Nanobody designs against a bacterial GNAT family acetyltransferase

Target, a bacterial GNAT family acetyltransferase: MWHACGLTRPWNDPRADLDQARAGATSTVLVARRAGVVVGTVMAGVDGHRGWVYYLGVQPGEQGRGLGSALLRAAEAWLGAHGARKVQLMVRTGNPVSGFYAGHGYAVQDCLVLGRWLEPAAG

Starting nanobody, numbered sequentially along the chain: QVQLQESGGGLVQPGGSLRLSCAASGFTSSIVYSSWVRQAPGEGREWVSDIYDSTGRTFYADSVKGRFTIARDNVKNTLYLLMDSLKSDDTAVYYCARYSLSREGNTHYLDIHWGQGTQVTVSS

Backbone model:
């Protein structure tokens, strides 16, 4: 079932996460520009074990030109340069964008994503 | 100023070979990702191959896998596409894209540069 399991954070070693925080920047925002004009963005982060991609977005006028693919591949390149050997992301259940990622070699992982709020929702 | 010059296109018979080149100049930041994209007459652009400059890993569209090879020469700052066993379906304008990465504070900027294209025509 494609929607039952998104990408997960892997088993984390707390010491590894602490060591990575001491070693410096573990995330970045990549901003795509054409002739100085921002045309898309993506966020990437390394959690000491896996690479993660968040918030991939392109301007409407740039859709259909492969910019989303280019941003995704650039985020993957940044992650590889920062020690990640695997990249993961989460897609909300029922979001049709999952086909885009499948076309780029992303596969559903056989796991559940479980979450808990550590504080009341801001609001 | 950043320039990408593509060359090596031309007319070739089916089964023939070509080597496309994309020479880069004027880059002041590291090139981190490069790709070849093609556009056949009356069609949209189709991704052909890419390379992660930082790791050297390469990927290919199914339609060209086993026949095309992407490569680079970091000394000459040139990207290549080696095309073997060409078919009529490979007829297209081939575009080189190269992406440079710079940092300003905690933000990385990916600047996308395209060449003007080189025509490949495969016909008997």
């Amino acid at each position: 079932m494609w929607h039952a399991c998104g990408l997960t954070r892997p088993w984390n070693d707390p010491r590894a996460d602490l060591d990575q925080a001491r070693a410096g920047a573990t995330s970045t925002v990549l901003v795509a520009r054409r002739a100085g004009v921002v045309v898309g963005t993506v966020m990437a982060g390394v959690d000491g074990h896996r690479g993660w991609v968040y918030y991939l977005g392109v301007q409407p006028g740039e859709q259909g030109r492969g910019l989303g693919s280019a941003l995704l591949r650039a985020a993957e390149a940044w992650l590889g340069a920062h020690g990640a050997r695997k990249v993961q992301l989460m897609v909300r259940t029922g979001n049709p964008v999952s086909g885009f990622y499948a076309g780029h070699g992303y596969a559903v992982q056989d796991c559940l994503v479980l979450g808990r709020w550590l504080e009341p929702a801001a609001g | 100023q950043v320039q990408l010059q593509e060359s090596g296109g031309g007319l070739v018979q089916p089964g023939g070979s070509l080597r496309l080149s994309c020479a880069a100049s004027g880059f002041t930041s590291s090139i981190v990702y490069s790709s070849w994209v093609r556009q056949a007459p009356g069609e949209g652009r189709e991704w052909v191959s890419d390379i992660y400059d930082s790791t050297g890993r390469t990927f290919y569209a199914d339609s060209v896998k086993g026949r095309f090879t992407i490569a680079r020469d970091n000394v000459k700052n040139t990207l290549y596409l080696l095309m073997d066993s060409l078919k009529s379906d490979d007829t297209a304008v081939y575009y080189c894209a190269r992406y440079s990465l710079s940092r300003e504070g905690n933000t990385h900027y990916l600047d996308i540069h395209w060449g003007q294209g080189t025509q490949v025509t495969v016909s008997s």

All structures and binding effects described here were predicted by computation, and none was measured in a laboratory.

1. Y52F/Y109G removed the hydroxyl from the binder's Tyr52 in CDR2 and the whole side chain from its Tyr109 in CDR3. Neither tyrosine had assignable contacts, because the starting nanobody could not be placed reliably on the target. The design was predicted to bind worse. Its own placement was also uncertain, so contacts offered no explanation, and the starting nanobody remained the parent sequence.

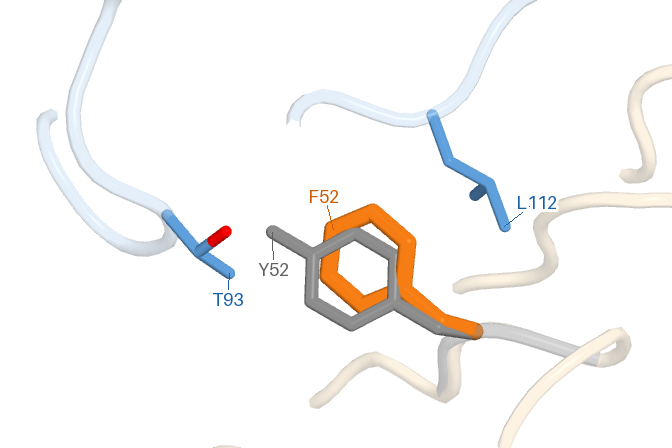
Y52F near target Thr93 and Leu112, with the old binder laid onto the new pose, the old side chain in gray, the new one in orange and target residues in blue. Only one of the repeated predictions is pictured each time, with dashes for its possible hydrogen bonds; the text counts only contacts that most of the models share.

2. S54T/Y99K added a methyl group at binder position 54 in CDR2 and replaced the aromatic Tyr99 of CDR3 with a flexible, positively charged lysine. What the old residues touched was unknown. The result was a predicted loss, again without a dependable binding mode from which to read a cause.

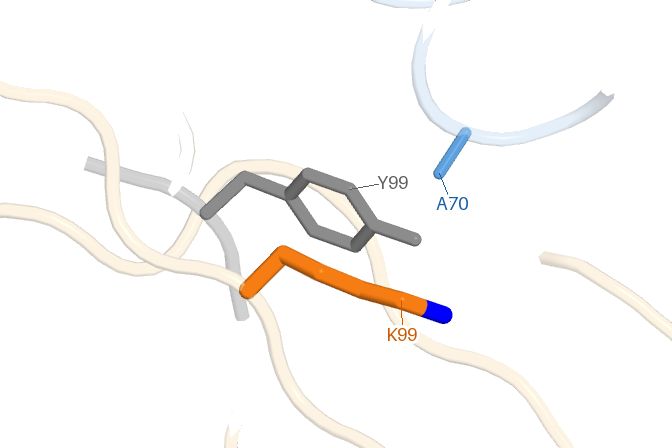
Y99K beside target Ala70.

3. Y99F/S102F put phenylalanine at two CDR3 positions, neither with known contacts, removing their hydroxyls and making the loop more hydrophobic. This design was predicted to bind more weakly than the parent sequence. Its position on the target stayed unresolved, and the loss could not be assigned to either change.

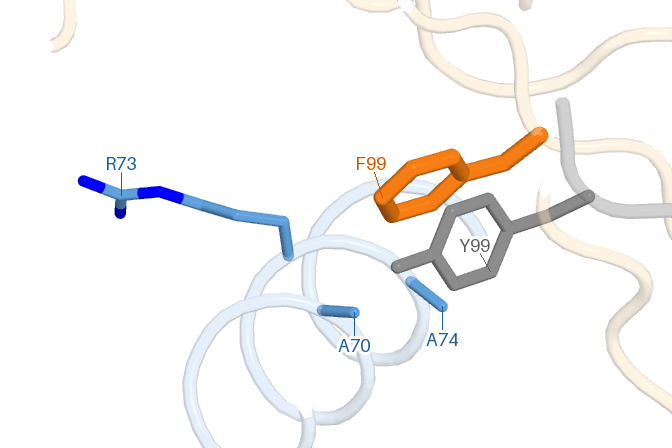
Y99F with target Ala70, Arg73 and Ala74.

4. Y52T exchanged the CDR2 tyrosine, whose partners were still undefined, for a small, branched, polar residue. The design was predicted to bind far better and became the parent sequence. The nanobody now had a credible pose, with CDR3 pairing backbone to backbone along the target strand from Val29 to Arg33, and binder Tyr33, Asp50 and Tyr99 meeting the target helix that carries Ser69, Ala70 and Arg73. Thr52 itself only grazed target Arg73, so the gain probably came from removing a rigid aromatic ring that hindered this arrangement.

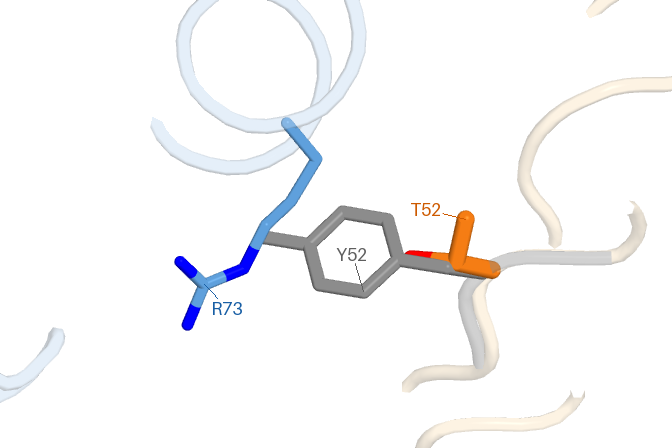
Y52T beside target Arg73, with the old binder laid onto the new pose.

5. T107I/H108N altered neighboring CDR3 residues. Binder Thr107 had brushed target Val29 and Val31, while His108 had hydrogen-bonded to target Thr28, rested against Leu30 and paired its backbone with those of Val29 and Val31. Predicted binding was about the same, and the parent sequence was kept. Ile107 settled against target Val31, and Asn108 preserved the hydrogen bonds without the Leu30 contact. Backbone pairing can accommodate different side chains, which may explain the tolerance.

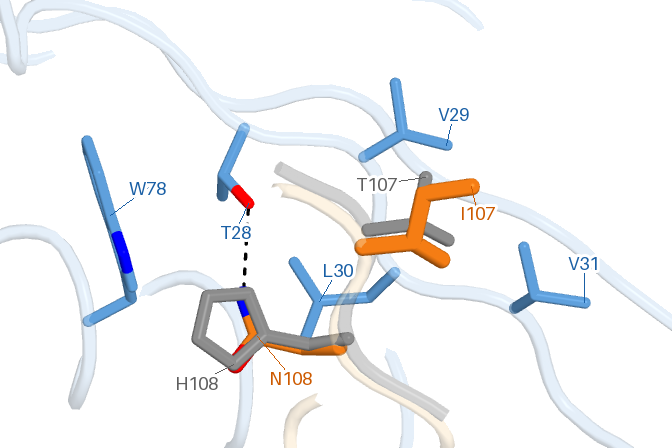
T107I/H108N with target Thr28, Val29, Leu30, Val31 and Trp78.

6. S29F/H108N combined the same replacement of the strand-pairing His108 with a phenylalanine at CDR1 Ser29, which had made no lasting contact with the target. A predicted loss followed. Phe29 found no steady partner, and Asn108 kept its bonds to target Thr28 and Val31 but not Val29. Binder Trp47 took over from Tyr33 against target Ser69, binder Arg45 gained a backbone bond to target Arg65, and binder Leu110 reached target Ala74. Since H108N had been tolerated in design 5, S29F was the likelier cause, though the contacts did not show why.

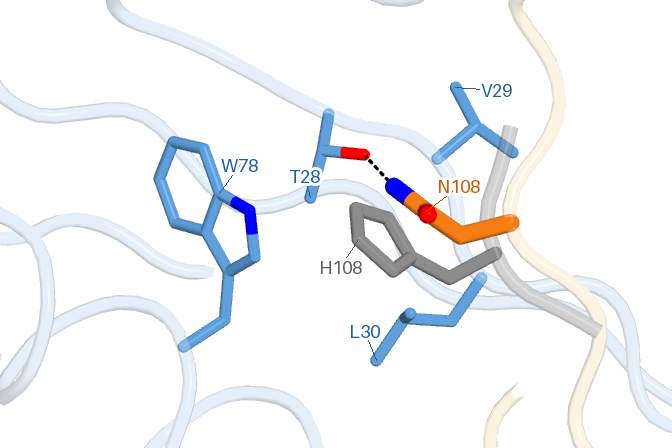
H108N with target Thr28, Val29, Leu30 and Trp78.

7. Y33W/L110W introduced tryptophans into CDR1 and CDR3. Binder Tyr33 had lain against Ser69, Ala70 and Arg73 of the target helix. Binder Leu110 had formed backbone bonds with target Val31 and Arg33 while fitting its side chain among Ala32, Ala70 and Leu71. The design was predicted to bind far worse. It no longer had a reliable pose, plausibly because an indole ring was too large for the space between strand and helix, or for the close approach to the helix. Either change could have been responsible.

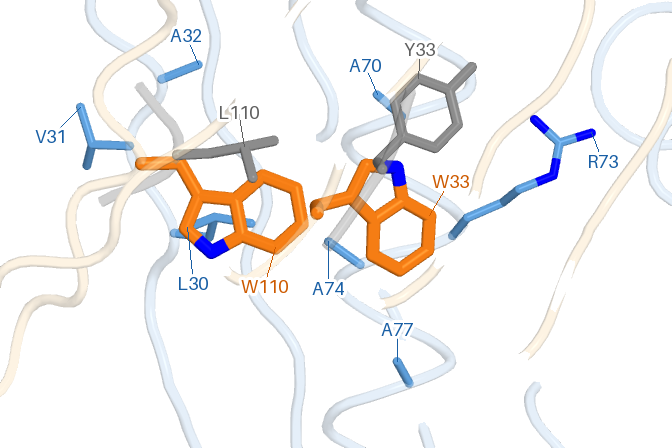
Y33W/L110W with target Leu30, Val31, Ala32, Ala70, Arg73, Ala74 and Ala77.

8. Y33R/Y99R replaced two binder tyrosines with arginines. Both rings had touched target Ala70, and Tyr33 had also met Ser69 and Arg73. The predicted loss was large, and the nanobody could no longer be placed with confidence. Positive charges would be poorly suited to covering a nonpolar alanine close to the target's own Arg73, a likely explanation for the pair, although neither change was tested alone.

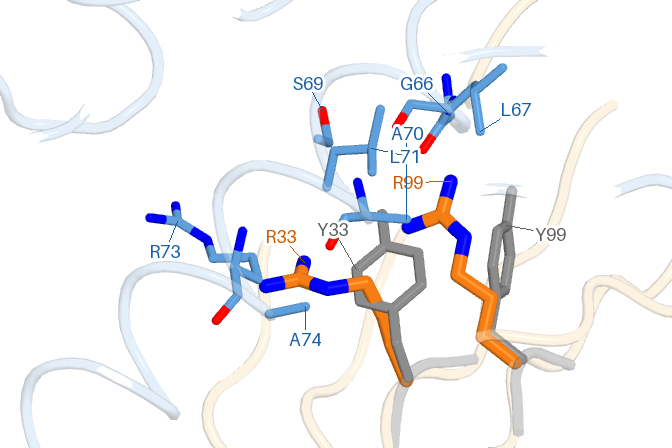
Y33R/Y99R laid onto the earlier design's pose, with target residues including Ser69, Ala70, Arg73 and Ala74.

9. Y109W/L110V enlarged one CDR3 side chain and shortened the next. Binder Tyr109 had covered target Val31 and Arg33, and Leu110 had spanned the target's strand and helix. This design was predicted to bind more weakly. Trp109 kept the tyrosine's partners and added target Val38, while binder Tyr99 gained a hydrogen bond to the backbone of target Gly66. Val110 retained the backbone pairing and touched target Leu30 and Ala32, but no longer reached Ala70 or Leu71. Losing that link to the helix may have outweighed the additions, though the tryptophan could also have contributed.

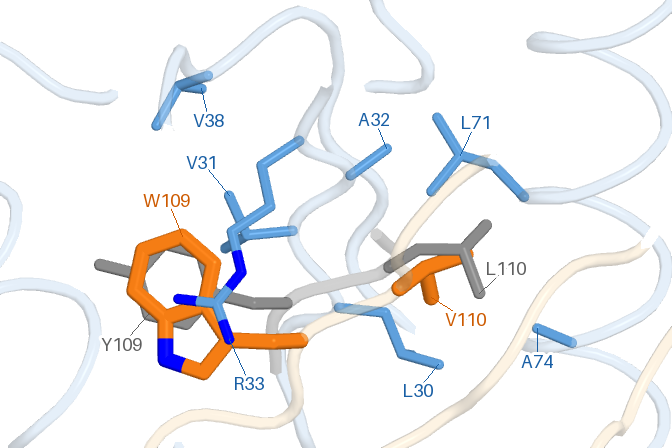
Y109W/L110V with target Leu30 through Arg33, Val38, Leu71 and Ala74.

10. Y33V/H108N put valine in place of the CDR1 tyrosine lying on target Ser69, Ala70 and Arg73, and asparagine in place of the CDR3 histidine running along target Thr28 to Val31. The design was predicted to bind more tightly, and both changes joined Y52T in the parent sequence. Val33 contacted target Ala70, Arg73 and Ala74, while Asn108 held Thr28, Leu30 and the Val31 backbone. Binder Leu110 traded target Ala70 for Ala74, and framework Trp47 met target His104. A compact nonpolar residue may have seated better on the alanine-rich helix. H108N had brought no gain in its other pairings, which pointed toward Y33V without isolating it.

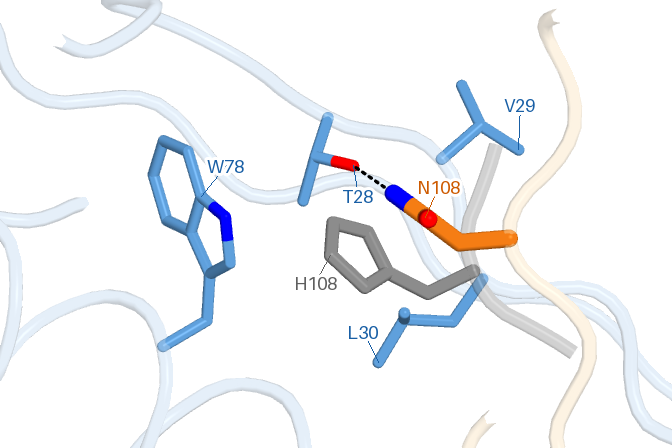
H108N beside target Thr28, Val29, Leu30 and Trp78.

11. D50R/D111E reversed a charge in CDR2 and lengthened an acidic side chain in CDR3. Binder Asp50 had formed a salt bridge with target Arg73 and a hydrogen bond to Ser69, and binder Asp111 a salt bridge with target Arg33. The outcome was a large predicted loss, with no trustworthy pose remaining. D50R was the stronger suspect because it would turn attraction to Arg73 into repulsion, whereas D111E preserved the charge, but their effects were not separated.

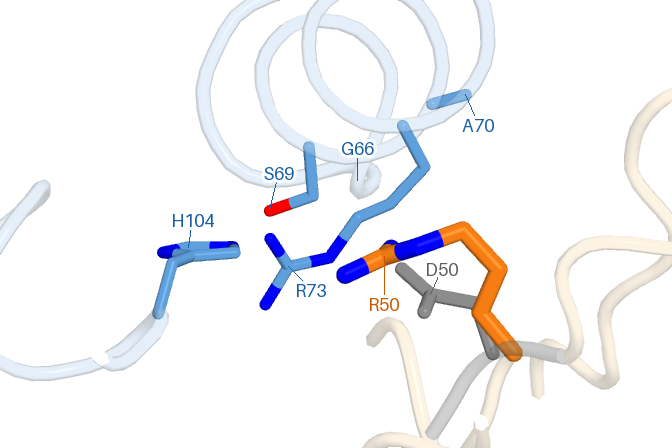
D50R with target Gly66, Ser69, Ala70, Arg73 and His104.

12. Y109N alone replaced the CDR3 ring lying over target Val31 and Arg33 with a short amide. It was predicted to bind worse. Asn109 hydrogen-bonded to Arg33 but gave up the ring's packing, and the salt bridges from binder Glu104 and Asp111 to that arginine disappeared. Binder Asn108 gained a backbone bond to target Val29, and Leu110 moved from target Ala74 back to Ala70. The tyrosine probably both covered the valine and helped position the arginine for its acidic partners.

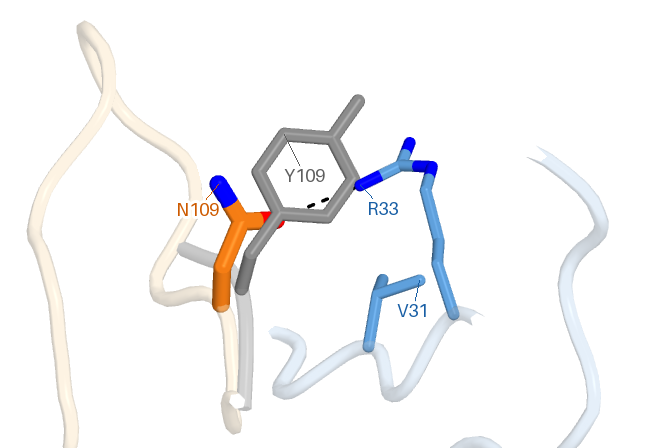
Y109N with target Val31 and Arg33.

13. S100I placed a branched hydrophobic residue at CDR3 Ser100, which had no persistent target contact. Predicted binding was essentially unchanged, and the change was not carried forward. Ile100 did not engage the target either, which probably explained the indifference. Nearby, binder Leu110 exchanged target Leu71 for Leu30, and binder Ile112 lost touch with target Leu67.

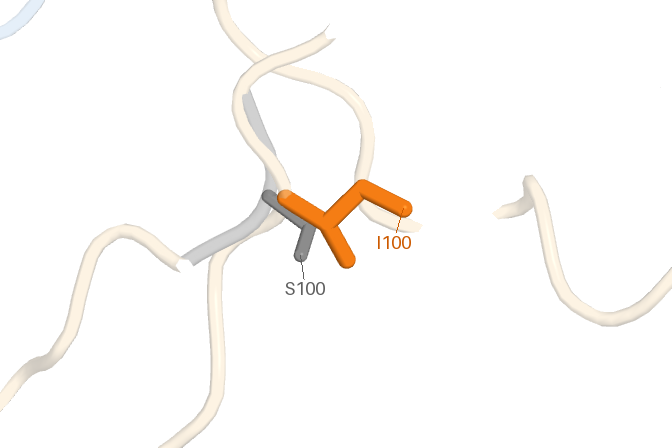
S100I, with no target residue close enough to be drawn.

14. Y109H/I112D changed the CDR3 tyrosine on target Val31 and Arg33 together with binder Ile112, which had bonded to the backbone of target Arg33 and leaned on Arg33, Arg34 and Leu67. The pair gave a predicted loss. His109 kept the ring contacts and added a hydrogen bond to Arg33, while Asp112 replaced the isoleucine's contacts with a salt bridge to Arg34. Binder Leu110 lost its backbone bond to target Arg33 and its contacts with Ala32 and Ala74. This end of the loop appeared to loosen, and new CDR3 contacts with target Arg22, Val29 and Leu30 seemingly did not compensate.

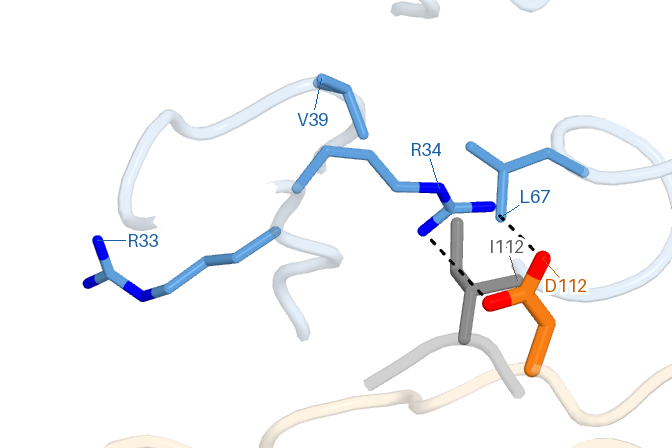
I112D with target Arg33, Arg34, Val39 and Leu67.

15. V32A trimmed a CDR1 valine that had no stable partner on the target. The design was predicted to bind about as well as the parent sequence, which was retained. The alanine likewise made no consistent contact, suggesting that this side chain contributed little to the interface.

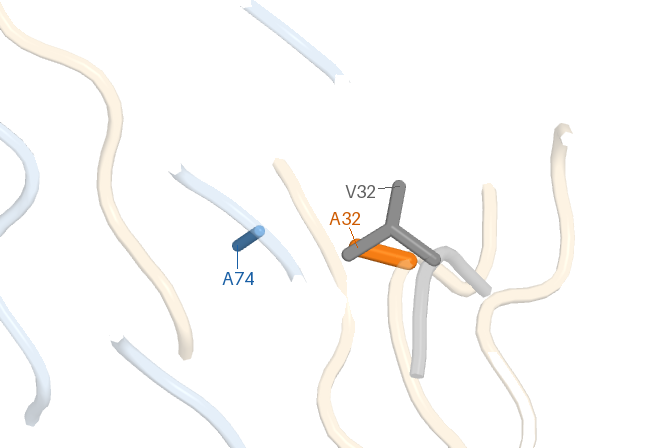
V32A near target Ala74.

16. T52R/N106G put a long, positively charged residue in CDR2 and a glycine in CDR3. Binder Thr52 had only skimmed target Arg73 and Ala77, and Asn106 had lacked a regular contact. The result was a predicted gain, and both changes were kept. The pose shifted, with Arg52 lying against target Ala77 and Gly106 lightly touching target Arg22 and Thr28. Binder Arg45 gained a backbone bond to target Gly64, Trp47 met target Arg73 and Leu101 met target Leu30, while binder Val33 left the helix. The arginine's flexible reach, the glycine's backbone freedom or both may have allowed this reseating.

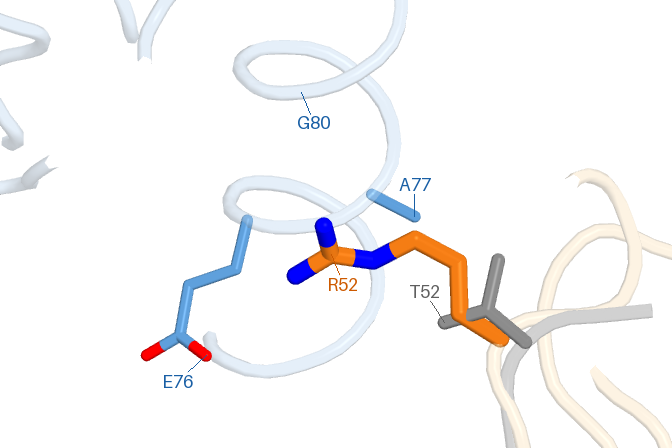
T52R with target Glu76, Ala77 and Gly80, the old binder being laid onto the new pose.

Design 16 was the best overall. It differed from the starting nanobody by Y33V/Y52R/N106G/H108N, had a confidently modelled interface and was predicted to bind far better than the start.

Final sequence: QVQLQESGGGLVQPGGSLRLSCAASGFTSSIVVSSWVRQAPGEGREWVSDIRDSTGRTFYADSVKGRFTIARDNVKNTLYLLMDSLKSDDTAVYYCARYSLSREGGTNYLDIHWGQGTQVTVSS

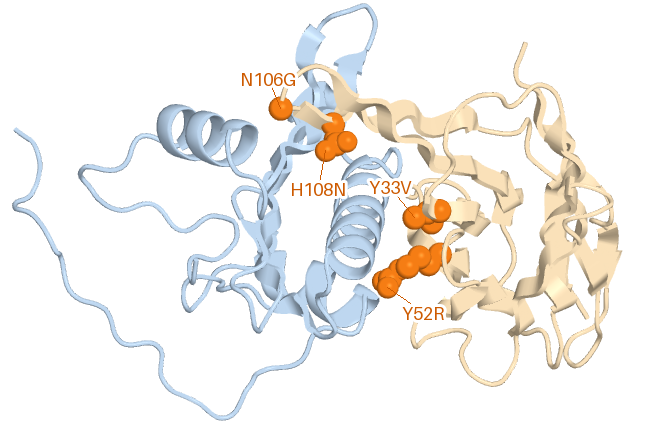
The whole final complex, with the target in pale blue, the binder in pale orange and the side chains that differ from the start as orange spheres.

Along the target strand, the predictions favored a CDR3 that paired through its backbone, finally from binder Asn108 and Leu110 to target Val29 and Val31. Binder position 108 accepted histidine or asparagine, each able to hydrogen-bond to target Thr28. Position 109 did best with tyrosine over target Val31 and Arg33, although only asparagine was compared in isolation. Medium-sized aliphatic residues at binder positions 110 and 112 tied the loop to target Leu67, Ala70 and Leu71. Designs that resized Leu110, or traded the packing at 109 or 112 for a polar contact, were predicted to bind worse.

On the target helix, the predictions favored an acidic binder Asp50 opposite target Arg73, with binder Trp47 and Phe59 against that arginine and Tyr99 over target Ala70. Threonine or arginine was preferred to an aromatic ring at binder position 52, and the best designs carried a small valine at 33, though it ended without a direct contact. Changes at binder positions 32 and 100 made little difference. The combinations most worth avoiding, given their large predicted losses, were tryptophans at binder positions 33 and 110, arginines at 33 and 99, and the charge reversal at 50 that came with D111E.